Fitting an antibody to Gsl3197

A tryptophan, with its broad, flat ring, marks this site on Gsl3197, a protein from Gloeobacter. It lies on a beta strand, with a helix and a loop nearby. Nothing here has been tested at the bench: the structures and all effects on binding are computed.

The target, possibly one domain of the protein, is: MQIETLVRGVFFDKATGQALISGTWVVQNKHTIQERRYVFVTDDERQFPAGLVEESAGFRTQIQLVALNLARDCDCSELWFRPI

The starting antibody Fv is: VH: EVQLVESGGGLVKPGGSLRLSCAASGFTFIIYDMSWVRQTPEKRLEWVATISYDGSKKYFPDSVQGRFTISRDNAKNSLYLQMNSLRAEDTAVYYCARLEMGFFSKALDSWGQGTTVTVSS VL: DIVMTQTPLSLSVTPGQPASISCKSSQSLLDQFGLNYLNWYLQKPGQSPQLLIYLASDRASGVPDRFSGSGSGTDFTLKISRVEAEDVGVYYCLQTLQYPYTFGGGTKVEIK

Modelled complex:
């Protein structure tokens, strides 16, 4: 498995300004199947996989999709991602 | 609804000082970077200052570096611009603007109505 | 500093006709993620500027779809497919790739 680091950032609850989850966006390449995928890896090493690099509409869109999924999980109305 | 309301403009002599204020409401102020932008009498727009959401980073163009200071009070949802050593070329309408940084946007997405600063002898 | 050059300086457009405004930057506005940090603003008479387009082509919330942005790198275009009376004012581009953030000189759009 190869990992390419893209950017570090924080998801915030947009309504409250509370910082919820810090982590790092990476591209993971599974050599055995040549699959490159965007993944958000939290500081406590949880993984939130997003789309394939070659099939996605772009990195920003993948961040927005993960934000929507995380908002459902935390019962937040909207999450906001800030790169740091 | 997002509201930004500037105040503190006025007439000042060259070499004088003014402090501008911006009161923010209708959004979560503490997650947004904030900027000041001025519009000259010739209608040119010039970026003047940016402060990060937590106040830790401040940025200025060379034209005002060392003369202007930017600050924020997140408890009061307020942004400030301290202008010292004012010059005639600082005459402008000064806008407070919200800098949206989320999802790599980097856009001044909400602007106040502006406050007028006139520097004249 | 990145110099932003807008053309034309003014436009006079018959209502319902298209309009096109150019903004050229002295350096590429493209980042490492393929994003172009080019914004478009409209300042209507007596009002403050309002955001129309960010990231070269994304419409801000509430902006009608007759406004579209295109371009990449150094050459950018704002198009209005059918100009309406409320579209009059001065249009500005802004680069936010790097400090100092710099505006174009403006393009005045009028109805004839």
């Amino acid at each position: 498995m190869q990992i390419e680091t893209l950017v570090r950032g924080v998801f915030f609850d947009k309504a409250t300004g509370q910082a919820l989850i810090s982590g790092t966006w990476v591209v993971q390449n599974k050599h055995t199947i040549q699959e490159r995928r965007y993944v958000f890896v939290t500081d406590d090493e949880r993984q939130f996989p997003a789309g394939l690099v070659e099939e996605s509409a772009g990195f920003r869109t993948q961040i927005q999709l993960v934000a929507l999924n995380l908002a459902r999980d935390c019962d937040c109305s909207e999450l906001w991602f800030r790169p740091i | 609804e997002v509201q930004l309301v500037e105040s503190g403009g006025g007439l000042v002599k060259p070499g004088g000082s003014l402090r501008l204020s911006c009161a923010a409401s209708g959004f979560t102020f503490i997650i947004y970077d904030m900027s000041w932008v001025r519009q000259t009498p010739e209608k040119r727009l010039e970026w003047v200052a940016t402060i990060s959401y937590d106040g830790s980073k401040k940025y200025f163009p060379d034209s005002v570096q060392g003369r202007f200071t930017i600050s924020r009070d997140n408890a009061k949802n307020s942004l400030y611009l301290q202008m010292n050593s004012l010059r005639a070329e600082d005459t402008a309408v000064y806008y407070c603007a919200r800098l949206e940084m989320g999802f790599f946007s980097k856009a001044l997405d909400s602007w106040g109505q502006g406050t007028t600063v006139t520097v004249s002898s | 500093d990145i110099v932003m050059t807008q053309t034309p300086l003014s436009l006079s457009v018959t209502p319902g006709q298209p309009a096109s405004i150019s903004c050229k930057s002295s350096q590429s506005l493209l980042d490492q993620f393929g994003l172009n940090y080019l914004n478009w603003y409209l300042q209507k008479p007596g009002q403050s500027p309002q955001l129309l387009i960010y990231l070269a082509s994304d419409r801000a919330s509430g902006v009608p779809d007759r406004f579209s942005g295109s371009g990449s790198g150094t050459d950018f275009t704002l198009k209005i497919s059918r100009v309406e009376a409320e579209d009059v004012g001065v249009y500005y581009c802004l680069q936010t790739l790097q400090y100092p953030y710099t505006f174009g000189g403006g393009t005045k759009v009028e109805i004839k």

Numbering runs sequentially along each chain. Antibody residues are marked heavy-chain or light-chain, and all others belong to the target. Each step alters the parent sequence, meaning the best design so far.

What does heavy-chain Phe103Trp do in CDR-H3? Predicted affinity falls, and the parent sequence stays. The phenylalanine lies between the target's helix (Arg60, Ile63, Gln64, Ala67) and strand (Trp80, Phe81), with a backbone hydrogen bond to Phe81. The tryptophan variant cannot be placed reliably, so contacts offer no explanation.

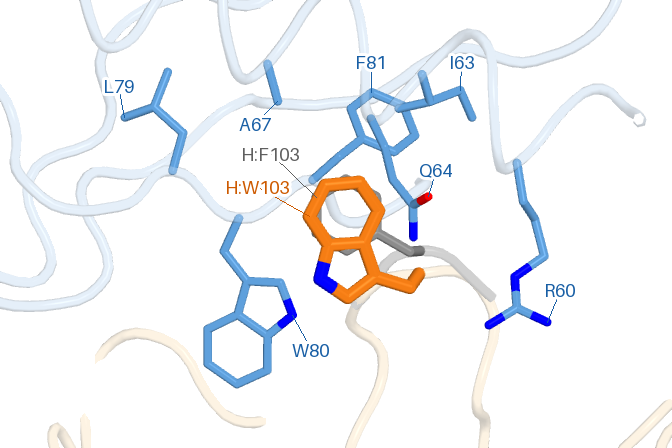
Heavy-chain Phe103Trp near Ile63, Trp80 and Phe81, with the old side chain gray, the new one orange and target residues blue. Here and below, any dashes link polar atoms that lie close in one sampled model; some don't hold up in repeat predictions, and the text doesn't count them.

How about heavy-chain Met101Val + Phe104Met, in the same loop? Predicted affinity rises sharply, and both changes enter the parent sequence. Valine keeps methionine's contact with Arg82. Heavy-chain Met104 still meets Val7, Phe59 and Pro83 but gives up Ile63 and Phe81. Heavy-chain Tyr32 gains Trp80, while heavy-chain Phe103 stops resting against Arg60. Slimmer side chains may let the loop settle better, though neither change can be credited alone.

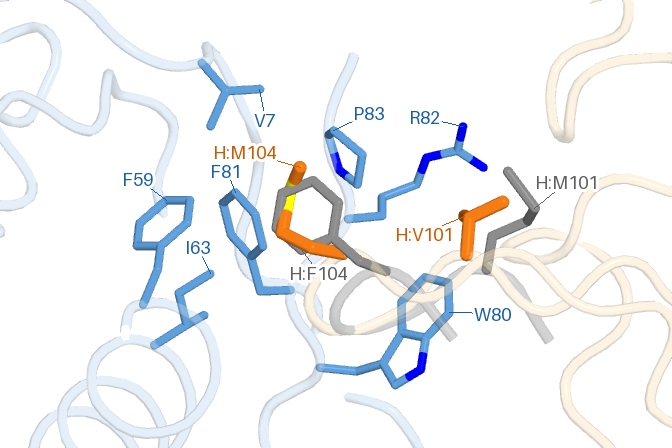
Heavy-chain Met101Val + Phe104Met with Val7, Phe59, Arg82 and Pro83.

What follows from heavy-chain Phe103Leu + light-chain Phe33Tyr? The pair is predicted to be very damaging. Leucine keeps the helix contacts at Arg60, Ile63 and Gln64 but loses Ala67, Trp80 and Phe81, backbone bond included. In CDR-L1, tyrosine hydrogen-bonds to the Leu6 backbone but leaves Val7 and Phe59.

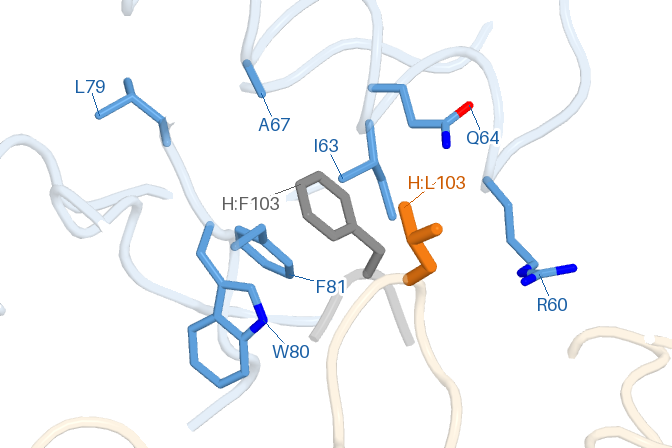
Heavy-chain Phe103Leu, from the paired change, with Ile63, Trp80 and Phe81.

And heavy-chain Phe103Leu alone? Predicted affinity again falls steeply. The same contacts disappear, and in both variants heavy-chain Ile31 loses its backbone hydrogen bond to Arg82. Leucine is therefore enough to do the damage, probably because it cannot span helix and strand as a ring does.

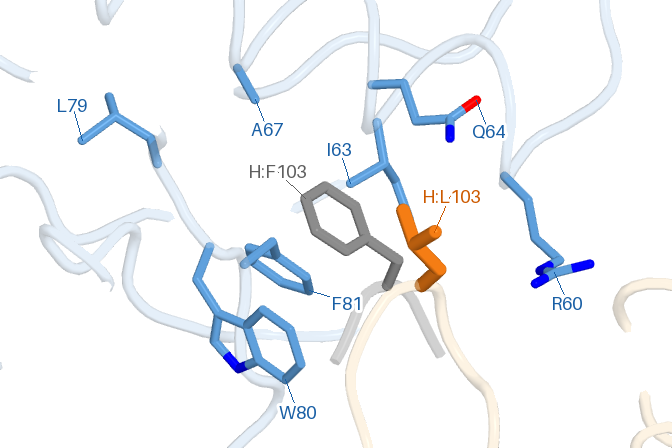
Heavy-chain Phe103Leu alone, with Ile63, Trp80 and Phe81.

What happens in CDR-H1 with heavy-chain Thr28Val + Ile30His? The combination is predicted to be advantageous and is carried forward. Threonine's hydrogen bonds to the Lys14 and Ala15 backbone give way to valine lying against Thr16. Histidine settles onto Gly17, which isoleucine only grazed, and heavy-chain Ile31 loses Lys14. A closer fit to this target loop may outweigh the lost bonds.

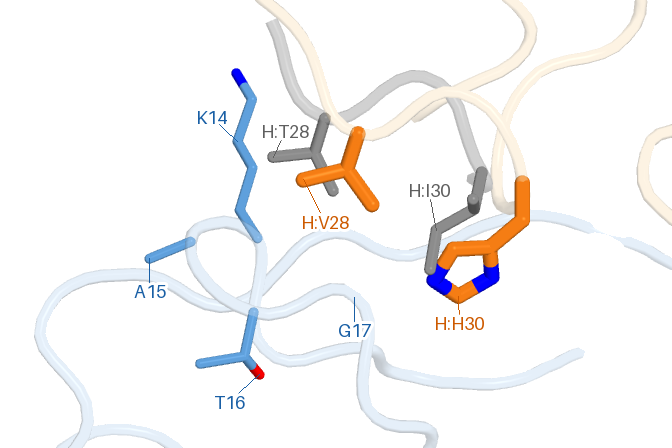
Heavy-chain Thr28Val + Ile30His beside the loop from Lys14 to Gly17.

How does the neighboring heavy-chain Ile31Val fare? Predicted affinity drops, so isoleucine stays. Both residues touch Phe12, Gly17 and Trp80 and make the backbone bond to Arg82. The contacts do not explain the drop, although valine, a carbon shorter, may fill the space less well.

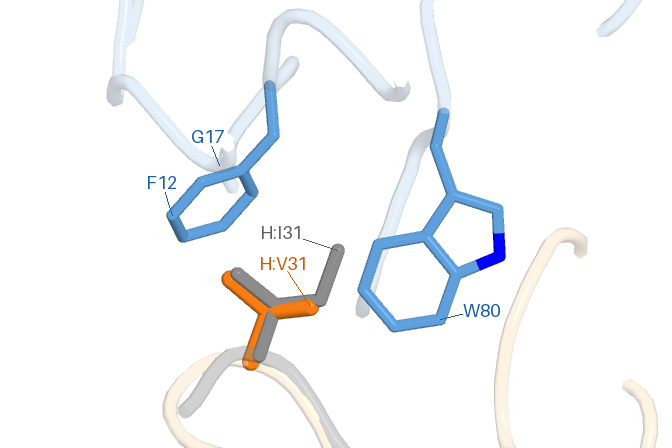
Heavy-chain Ile31Val with Phe12, Gly17 and Trp80.

What comes of heavy-chain Val101Tyr + Phe103Ile? The modelled loss of affinity is large. These changes put a bulky ring where valine meets Arg82 and remove the ring bridging helix and strand. No dependable complex emerges, and either could be responsible.

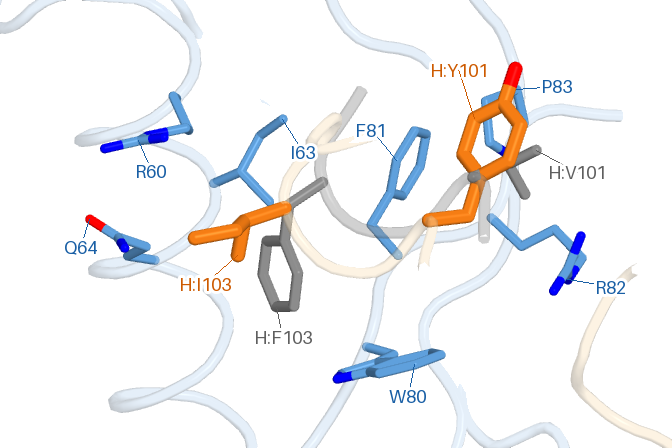
Heavy-chain Val101Tyr + Phe103Ile with Ile63, Trp80, Phe81 and Arg82.

What about heavy-chain Met104Tyr + light-chain Gly34Lys? Predicted affinity falls a long way. Tyrosine keeps Phe59 and Pro83 but trades Val7 for Ile63, and the CDR-L1 lysine finds no lasting partner where glycine brushed target Ile33. Heavy-chain Val101 gains Trp80, but other contacts with Val7, Arg82 and Ile84 go. The rigid, polar-tipped ring may suit this greasy patch poorly, though the lysine could also be at fault.

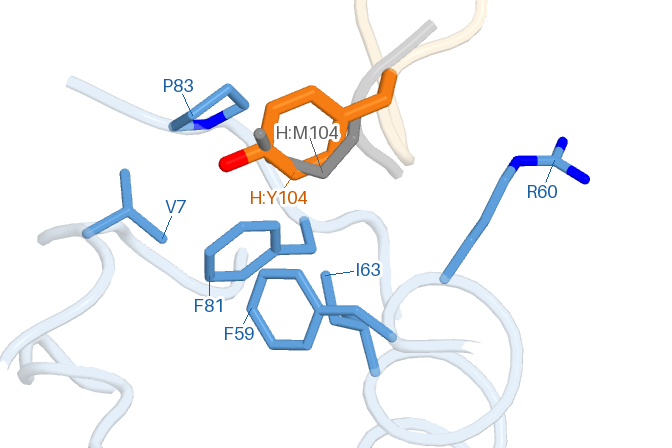
Heavy-chain Met104Tyr with Val7, Phe59, Ile63 and Pro83.

Where does heavy-chain Tyr32Ile lead? This CDR-H1 change is predicted to be damaging. Isoleucine touches Trp80 just as tyrosine does, so the contacts give no clear reason. An aromatic face may simply suit the tryptophan better.

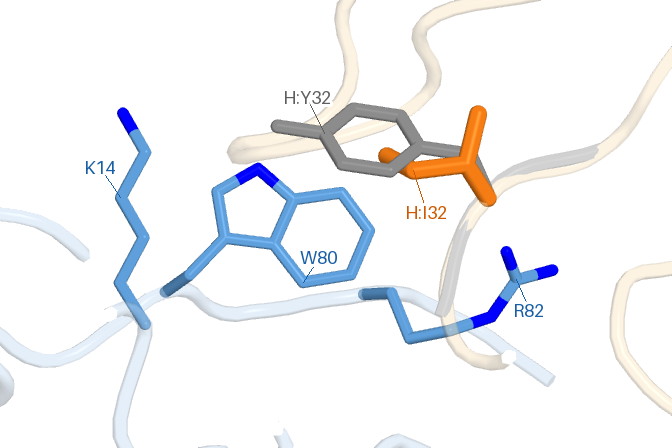
Heavy-chain Tyr32Ile with Lys14, Trp80 and Arg82.

What does heavy-chain Phe103Trp do in the present parent sequence? Predicted affinity rises, and the change is kept. Tryptophan holds all of phenylalanine's contacts, including backbone bonds to Arg60 and Phe81, and also reaches Leu79, while light-chain Phe33 loses Val7. The same change was unfavorable earlier, so context matters. Perhaps the slimmer neighbors at heavy-chain 101 and 104 make room, though CDR-H1 has changed too.

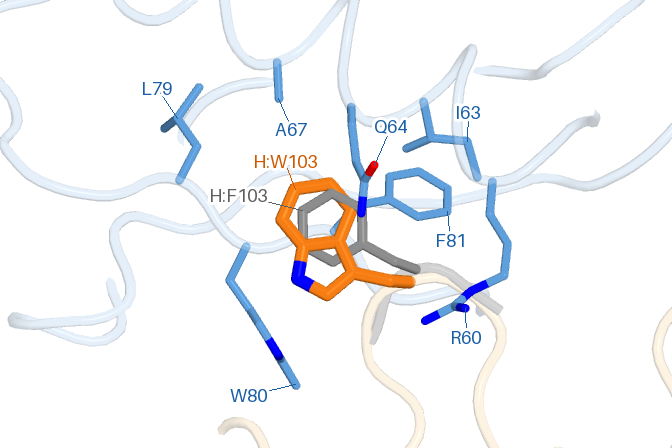
Heavy-chain Phe103Trp with Ile63, Ala67, Leu79, Trp80 and Phe81.

How do heavy-chain Tyr32Asn + light-chain Leu35Asn behave? Together they are predicted to be severely damaging. The heavy-chain asparagine leaves Trp80 and only skims Arg82, and the light-chain one, in CDR-L1, loses leucine's contact with Arg60. Heavy-chain His30 also loses a hydrogen bond to Gly17, and heavy-chain Val101 loses Pro83. Small polar groups seem unable to cover these surfaces.

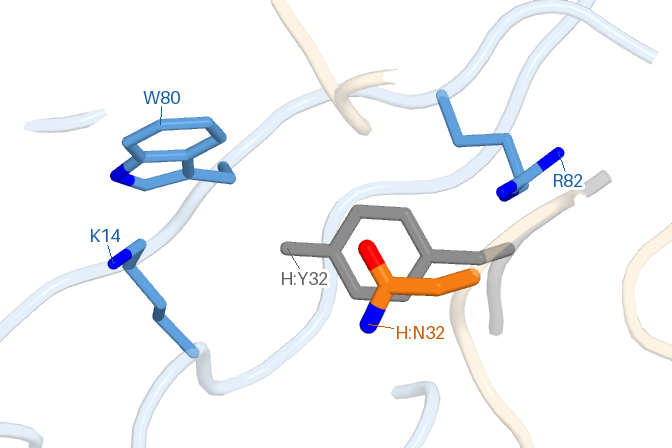
Heavy-chain Tyr32Asn with Lys14, Trp80 and Arg82.

What is the effect of heavy-chain Tyr53Leu, in CDR-H2? It is predicted to be tolerated, with affinity about level, and the parent sequence keeps tyrosine. Leucine still lies against Arg82 but misses Ile84, suggesting that neither the ring nor that contact contributes much.

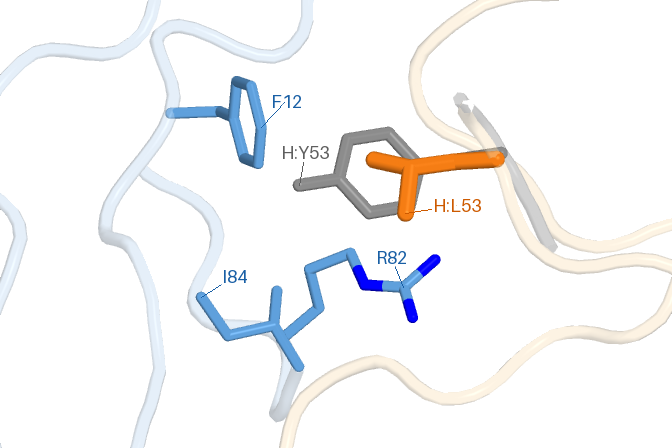
Heavy-chain Tyr53Leu with Phe12, Arg82 and Ile84.

What of heavy-chain Ile31Tyr + light-chain Leu55Ala? Predicted affinity plunges, and the complex cannot be modelled with confidence. Tyrosine may crowd the space isoleucine fills among Phe12, Gly17 and Trp80, while alanine in CDR-L2 may be too short to reach Arg60 as leucine does.

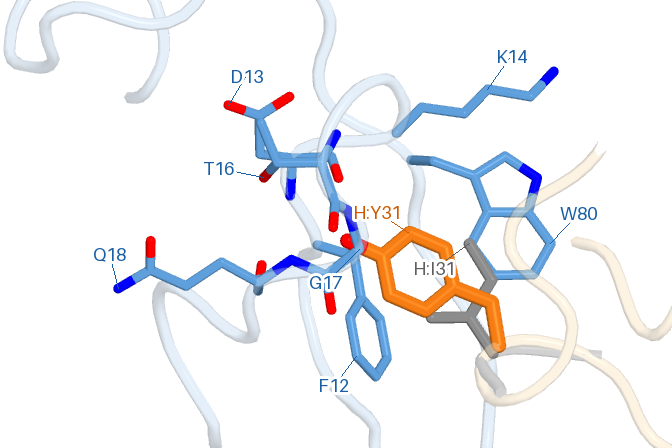
Heavy-chain Ile31Tyr, laid onto the parent sequence's pose, with Phe12, Gly17 and Trp80.

How does heavy-chain Met104Ile + light-chain Phe33Ile turn out? Computed affinity is far lower. The heavy-chain isoleucine picks up Arg60 and Phe81 but loses Val7, and the light-chain one keeps Phe59 but loses Leu6. Heavy-chain Val28 also leaves Thr16. Both changes retreat from the Leu6 and Val7 strand, which may matter more than the new contacts.

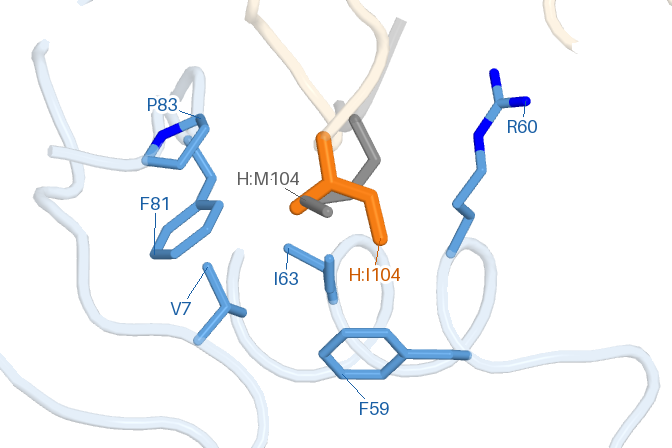
Heavy-chain Met104Ile with Val7, Phe59, Arg60 and Phe81.

What does heavy-chain Asp33Tyr bring to CDR-H1? Predicted affinity falls heavily. Aspartate forms a salt bridge with Arg82, whereas tyrosine makes no stable target contact. Heavy-chain Ile31 and Tyr32 both lose Trp80, and the former loses its bond to Arg82, so the charge pair probably steadies this whole stretch.

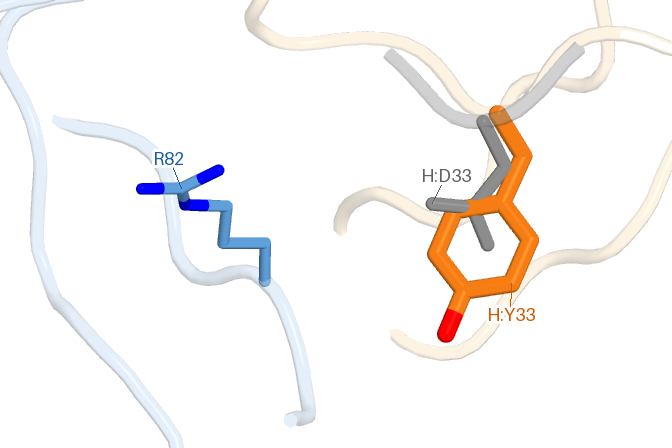
Heavy-chain Asp33Tyr with Arg82.

And heavy-chain Val28Pro + Val101Tyr? This pair is predicted to be highly damaging and yields no trustworthy structure. Proline may distort CDR-H1 near Thr16, and tyrosine may be too large for valine's place against Arg82 and Pro83. Both variants carrying this tyrosine fare badly, but it is never tried alone.

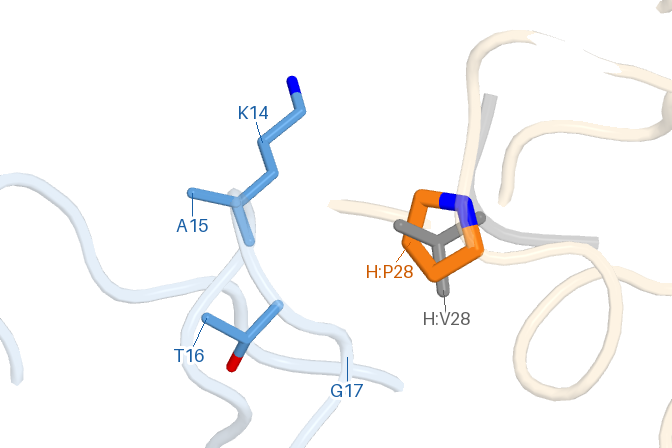
Heavy-chain Val28Pro beside the loop from Lys14 to Gly17.

What happens with heavy-chain Glu100Pro + light-chain Leu55Gly? Predicted affinity drops steeply, and the binding arrangement is uncertain. The CDR-H3 glutamate rests against Trp80 and hydrogen-bonds to it, a bond proline's side chain cannot make. Glycine removes the side chain that meets Arg60. Either loss could explain the result.

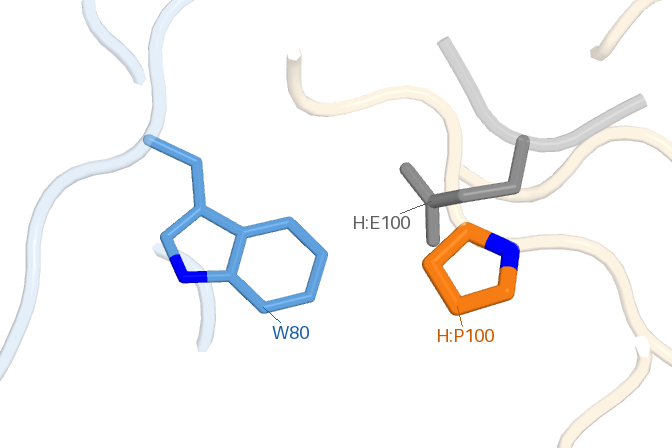
Heavy-chain Glu100Pro with Trp80.

The best design carries heavy-chain Thr28Val + Ile30His + Met101Val + Phe103Trp + Phe104Met and an unchanged light chain. Its modelled interface is confident, and its predicted affinity is far above the starting design's.

Its sequence is: VH: EVQLVESGGGLVKPGGSLRLSCAASGFVFHIYDMSWVRQTPEKRLEWVATISYDGSKKYFPDSVQGRFTISRDNAKNSLYLQMNSLRAEDTAVYYCARLEVGWMSKALDSWGQGTTVTVSS VL: DIVMTQTPLSLSVTPGQPASISCKSSQSLLDQFGLNYLNWYLQKPGQSPQLLIYLASDRASGVPDRFSGSGSGTDFTLKISRVEAEDVGVYYCLQTLQYPYTFGGGTKVEIK

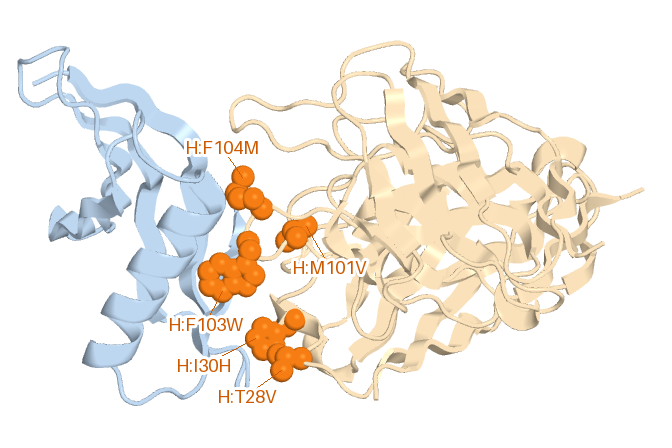
The final complex, with the target pale blue, the antibody pale orange and the changed side chains as orange spheres.

So what does this target want? The predictions favor an aromatic at heavy-chain 103 that bridges the helix and the Trp80 strand, with tryptophan best alongside compact heavy-chain Val101 and flexible Met104. They favor surrounding Trp80 with heavy-chain Ile31, Tyr32 and Glu100, and pairing Arg82 with the negative charge of heavy-chain Asp33. Heavy-chain Val28 and His30 together suit the Thr16 and Gly17 loop, while heavy-chain 53 accepts tyrosine or leucine.

On the light chain, the favored design keeps Phe33 against target Leu6 and Phe59, and Leu35 and Leu55 against Arg60, though these are only varied in pairs. Light-chain Asp58, never changed, forms a salt bridge with that arginine.

The clearest things to avoid, by these predictions, are leucine at heavy-chain 103, tyrosine in place of heavy-chain Asp33, and smaller side chains at heavy-chain 31 and 32. Paired changes also caution against tyrosine at heavy-chain 31, 101 or 104, proline at heavy-chain 28 or 100, and trimming the leucines around Arg60.